Interviewer: The target is a pentatricopeptide repeat-containing protein from Rotaria: MVKGYVGNEMFEKALDLFEQIHLSLTSVIYAIVFNACAKLCNDRAMKIGKKLLAEMPENYRNNNITSTSAIDMLMKFGDVESAERMFRSIKAKGTNIYGALMNGYNLNGESWKCFKIFEEMKEKDIIPDEIAWNVLIGACSKKQDSNTKRVD

The starting minibinder is: MTEKEKKKRKKLIYALQAALMVAAHEDGDEKAEEYADILVEESPDPDILKELQKTLKENPEKAPEFVDKILEQ

In silico complex, binder last:
Amino acid sequence: MVKGYVGNEMFEKALDLFEQIHLSLTSVIYAIVFNACAKLCNDRAMKIGKKLLAEMPENYRNNNITSTSAIDMLMKFGDVESAERMFRSIKAKGTNIYGALMNGYNLNGESWKCFKIFEEMKEKDIIPDEIAWNVLIGACSKKQDSNTKRVD
Amino acid sequence: MTEKEKKKRKKLIYALQAALMVAAHEDGDEKAEEYADILVEESPDPDILKELQKTLKENPEKAPEFVDKILEQ
């Protein structure tokens, strides 16, 4: 269903307005623009989203909402390596950031990496919330499907 | 920066925020209400965004008009 067709026009208008603004924005606006870029996922959105992330003040990387959105955007672009670098650069990681990385692995066919991330969460005493558990369950399903396809 | 330039930039930021709020709502984004709450809370002069937030709940077909309304001020 093309439910978001009208929303895409407003996302494009948001990017037009963003390009007219030449100064940094608040961390939450960065997060929402990252989400818009991820939703559009066309060549323009990828260029704008990556440029915005590169220009974002370093201290905004410690905002969990903004960093979660950035990782999700990069994973939806298929840029797993950049998402991993972003993830490693974050000092105080909440469960949402871990969930975004693991969900990104599932989206990009690297679900086996989710289990390594889960081990890291356990080592750091970070308790998965419901969203993170659902992502881990999804990773198990994809691993089971892969093993089933391997007859013998 | 002149007062005229500050007013234009403030207007563009509010228009961007409004466009993002409308787009997230129309997309059915589960986080749309959370983003709207944060944008309103962080705004130093949130009246127009609060009105937009109410419009999105009560009369959403009117919400896109807010972007143009802000730009025309």

Designer: All structures and binding outcomes here are computed by a model, not measured.

Interviewer: What does I38→Q/E42→D/V67→A do to the binder?

Designer: It scores below the start, which remains our template. Neither has a reliably placed complex, so contacts cannot explain the difference.

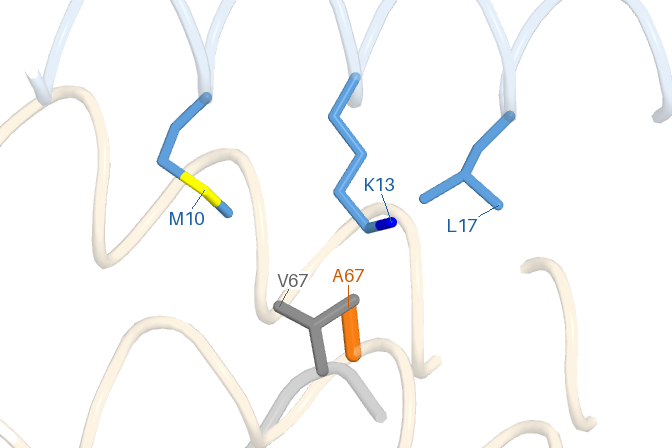
V67→A near target M10, K13 and L17, with the old side chain gray, the new one orange and target residues blue. These views use one predicted model apiece and draw its polar contacts as dashes; the text counts only contacts that most of the models share.

Interviewer: And M21→R/V22→I/E26→P/L52→A?

Designer: This design is less likely to bind, by the model. Proline may disturb the first helix, but the binding arrangement is still uncertain.

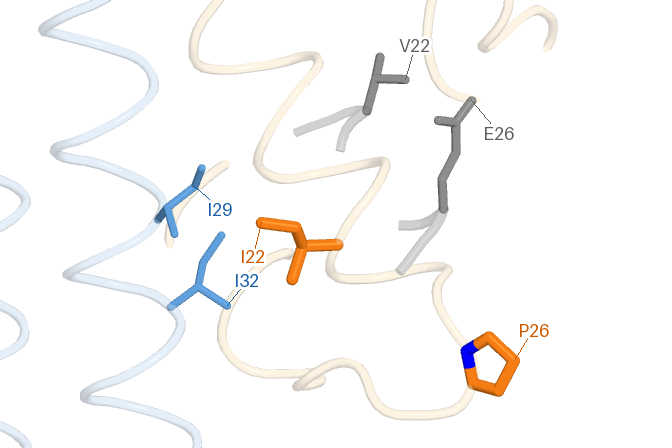
V22→I/E26→P near target I29 and I32, with the old binder overlaid on the new pose.

Interviewer: What about R9→I/L12→M/L20→W/V67→I?

Designer: It is expected to reduce affinity. The first helix gains hydrophobic bulk, yet no dependable interface emerges to interpret.

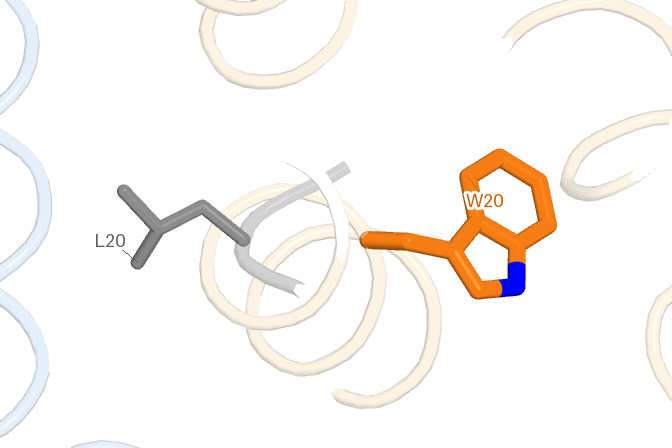
L20→W, with the old binder overlaid on the new pose.

Interviewer: How does A24→F/E26→F/V40→I fare?

Designer: It is predicted to stabilize the complex greatly and becomes the template. The binder now has a defined position, with F24 on its first helix lying against target F11, I32, N35, A36 and K39, and F26 against target K3 and V6. I40, on the second helix, makes no consistent contact. The rings probably help by burying nonpolar surface, though no change is isolated.

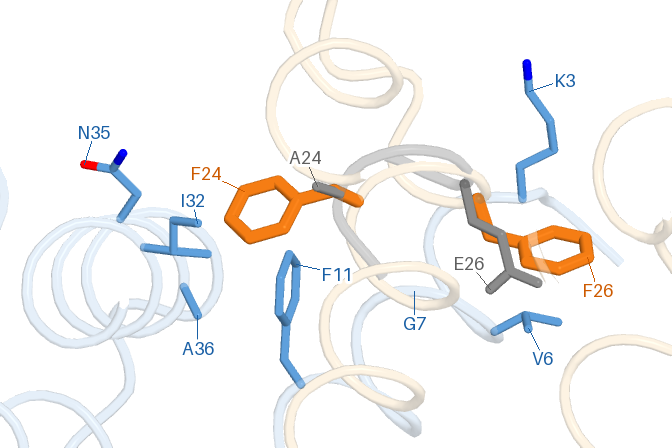
A24→F/E26→F among target K3, V6, F11, I32, N35 and A36.

Interviewer: From there, R9→N/F24→L/D27→S/D68→Q?

Designer: That scores below the template. L24 reaches only target F11 and I32, and S27 gives up the aspartate's salt bridge to target K39. These losses may outweigh a new hydrogen bond from N9 to the backbone of target H22. Position 68 loses only a faint contact with target K13.

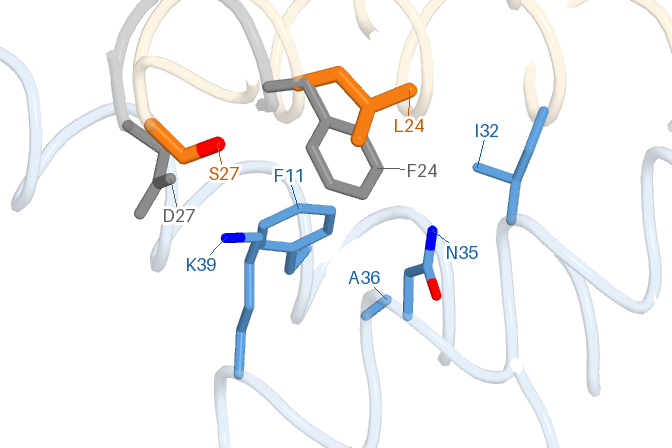
F24→L/D27→S beside target F11, I32, N35, A36 and K39.

Interviewer: What happens with A23→I/F24→V/E42→K?

Designer: Binding becomes far less likely, by the model, which can no longer place the binder reliably. In the template, A23 sits against target M10 and F11, and E42 hydrogen-bonds to target T26. Isoleucine may crowd the former site and lysine disrupt the latter, while valine lacks the reach of F24.

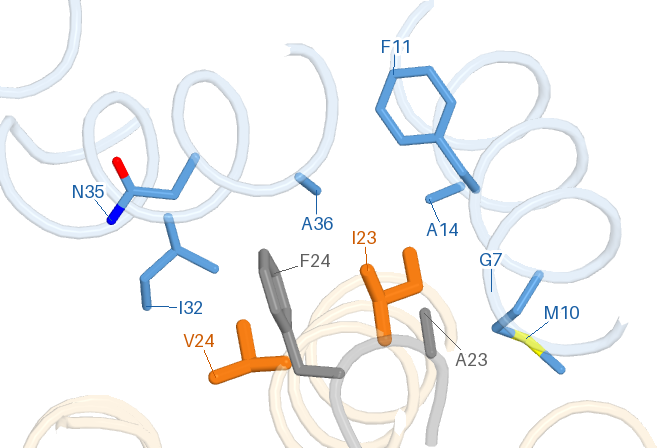
A23→I/F24→V near target G7, M10, F11, I32 and A36.

Interviewer: And I13→A/F26→E/E41→D?

Designer: Affinity is expected to drop. Shortening I13 nearly removes its contact with target I21, and E26 keeps target V6 but loses target K3. Position 41 has no lasting contact either way, so reduced hydrophobic packing is a plausible cause.

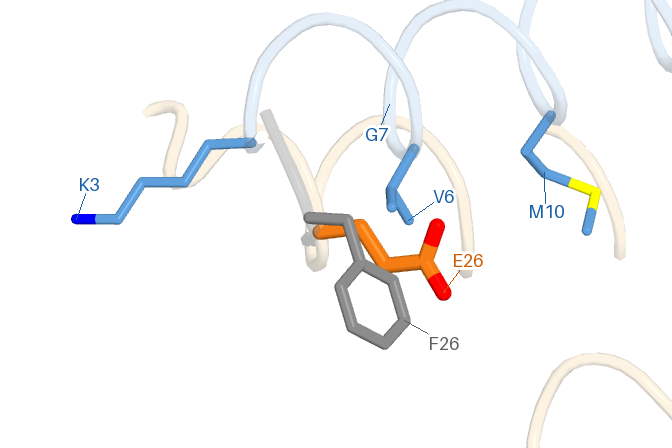
F26→E beside target K3, V6, G7 and M10.

Interviewer: How about I13→F/V22→F/A23→P/D27→W?

Designer: It is predicted to destabilize the complex severely. W27 makes new contacts, including a hydrogen bond to target N8, but cannot keep the salt bridge to target K39. Binder F24 and D29 also stop packing against that lysine, and F24 loses target F11. F13 shifts from target I21 to L23, while F22 stays on target M10. Proline may additionally distort the helix.

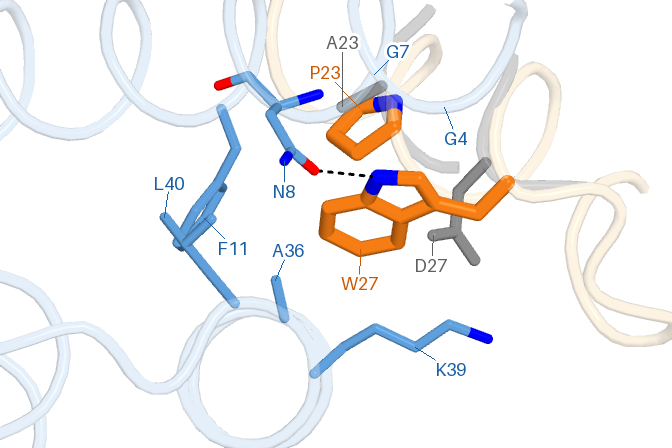
D27→W/A23→P among target G7, N8, F11, A36 and K39.

Interviewer: What does L12→I/A15→L/I38→Y give?

Designer: A design that scores far below the template. I12 loses target Q20, L15 stays on target L17, and Y38, on the second helix, trades target I32 for I65. Binder I13 also leaves target I21. The added bulk may shift the helices, and a new salt bridge from D68 to target K13 evidently does not compensate.

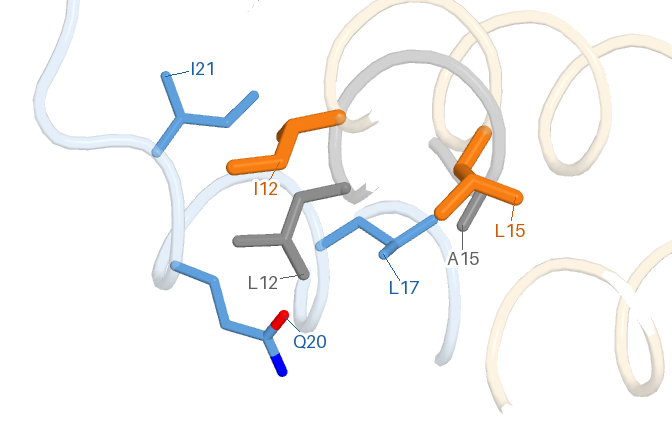
L12→I/A15→L near target L17, Q20 and I21.

Interviewer: And R9→Q/L20→H/F26→L?

Designer: This is expected to reduce affinity sharply, and the binder's position becomes uncertain. Template L20 rests on target A14 and I32, a nonpolar patch that probably suits histidine poorly. Position 26 also loses its ring, so the blame cannot be assigned.

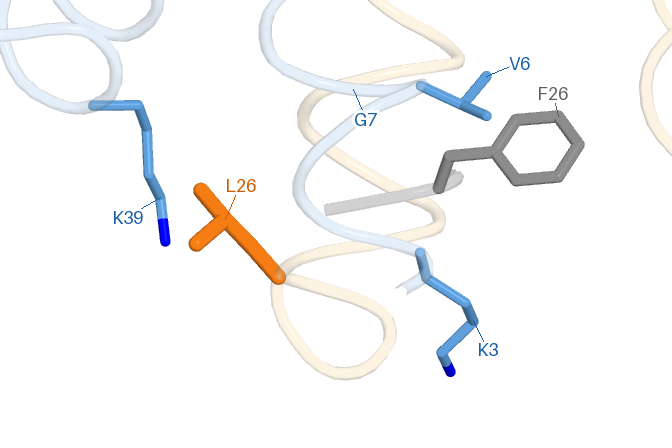
F26→L near target K3, V6, G7 and K39, overlaid on the template's pose.

Interviewer: What of L16→F/A23→T/D29→S?

Designer: By the model, it is much less likely to bind, with no trustworthy arrangement. L16 had fitted against target A14 and I21, and loop residue D29 had paired with target K39. Crowding at 16 and 23, or the missing charge, could each contribute.

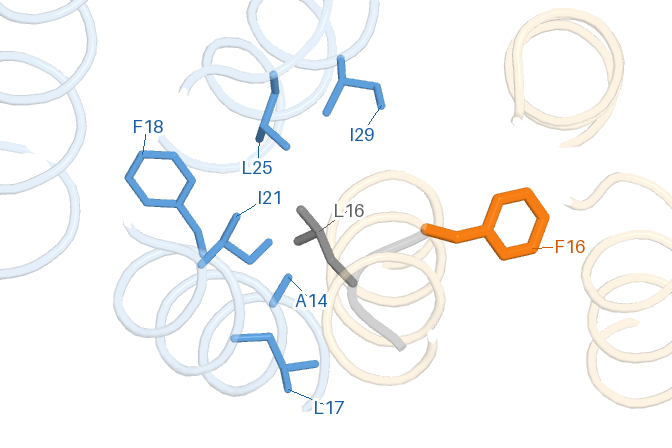
L16→F near target A14, L17, F18 and I21, overlaid on the template's pose.

Interviewer: How does L12→S/A19→R/V22→N/E42→M compare?

Designer: It scores far below the template and has no settled position. Nonpolar side chains that met target I21, A14 and M10 all turn polar or charged, probably making them costlier to bury. Methionine also gives up the carboxylate suited to target T26.

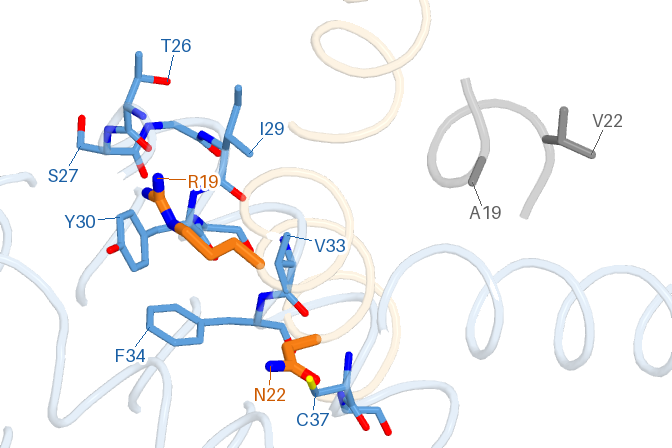
A19→R/V22→N overlaid on the template's pose, with target residues including T26, I29, Y30 and V33.

Interviewer: And A23→D/D27→S?

Designer: The pair is predicted to destabilize the complex heavily, leaving the new contacts unclear. I infer that a charge fits badly against target M10 and F11, while serine removes a useful one beside target K39.

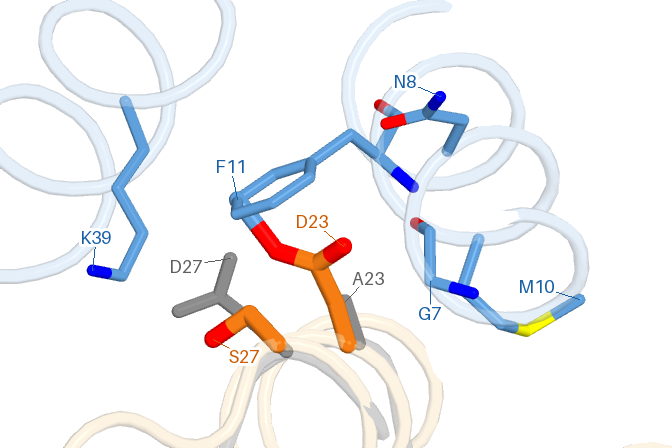
A23→D/D27→S beside target G7, N8, M10, F11 and K39.

Interviewer: What about R9→K/L16→I/P64→K?

Designer: A large loss of affinity is expected. K9 keeps target L23, but I16 moves from target A14 and I21 to L17 and F18, and binder I13 and A15 lose their former partners. Isoleucine's branching near the backbone may upset this fit. K64, on the fourth helix, gains a salt bridge to target E9 without rescuing the design.

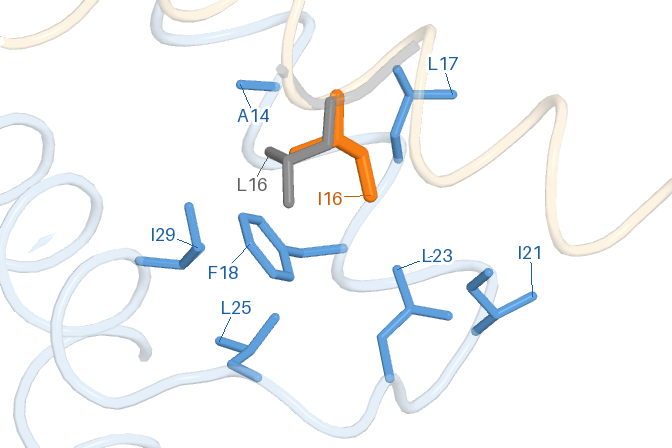
L16→I among target A14, L17, F18 and I21.

Interviewer: What happens with A23→G/I38→A?

Designer: It is more likely to bind, by the model, and becomes the template. G23 only grazes target G7, M10 and F11, while A38 loses target I32 and just brushes V28. Elsewhere, Q17 gains target I29 and D68 forms a salt bridge with target K13, though I13 loses target I21. Smaller residues may let the helices settle better, but either change could be responsible.

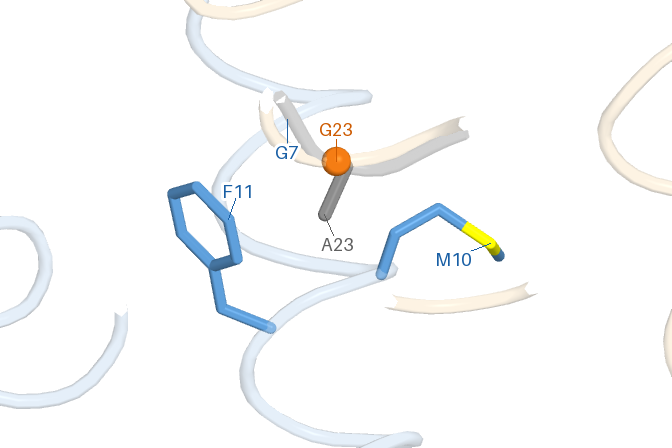
A23→G beside target G7, M10 and F11.

Interviewer: And R9→N/A15→G/A19→S/K31→N?

Designer: This is expected to enhance affinity, so it is carried forward. Where R9 simply leaned on target L23, N9 hydrogen-bonds to the backbone of target H22 and L23, a loop that suits a short amide. G15 draws back from target L17, S19 stays on target A14, and N31 has no regular partner. Binder M1 joins the loop contacts, and I13 regains target I21. N9 plausibly helps, but it also appears in an earlier, lower-scoring design and is never changed alone.

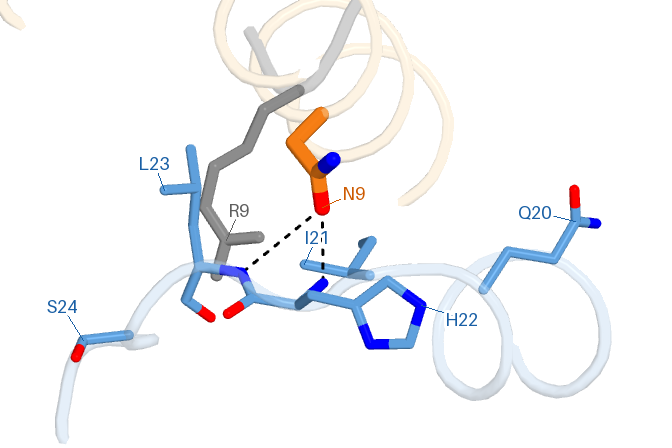
R9→N beside target Q20, I21, H22, L23 and S24.

Interviewer: Which design is best overall?

Designer: That one, which scores far above the start and has a confidently predicted interface. It carries R9→N/A15→G/A19→S/A23→G/A24→F/E26→F/K31→N/I38→A/V40→I, giving: MTEKEKKKNKKLIYGLQASLMVGFHFDGDENAEEYADALIEESPDPDILKELQKTLKENPEKAPEFVDKILEQ

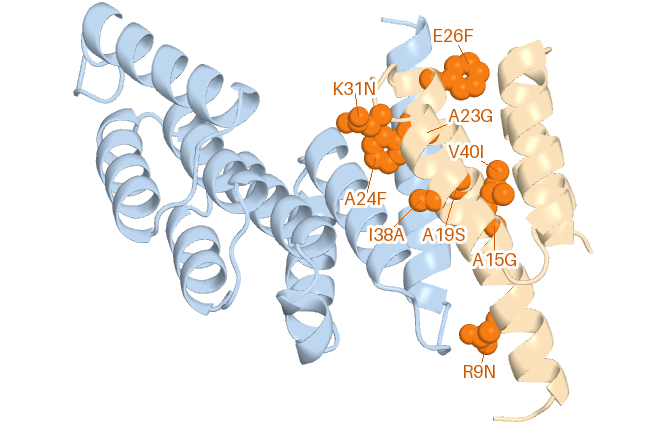
The final complex, with the target pale blue, the binder pale orange and side chains that differ from the start as orange spheres.

Interviewer: What does this target want from a binder?

Designer: The predictions favor a largely hydrophobic face on the first helix: aromatic F24 between target F11 and I32, F26 on target V6, and aliphatic L12, I13, L16, L20 and V22 across target M10, A14, I21 and I32. Polar partners surround it, with acidic D27 and D29 at target K39, N9 at the target's loop backbone, Y35 at target N35, E42 at target T26 and D68 at target K13.

They also favor small residues at binder positions 15, 19, 38 and especially 23. They disfavor bulk, proline or charge at 23, polar replacements in the hydrophobic face, reshaping L16, and removing the rings or the acids beside target K39. Because the changes come in groups, each of these preferences is an inference.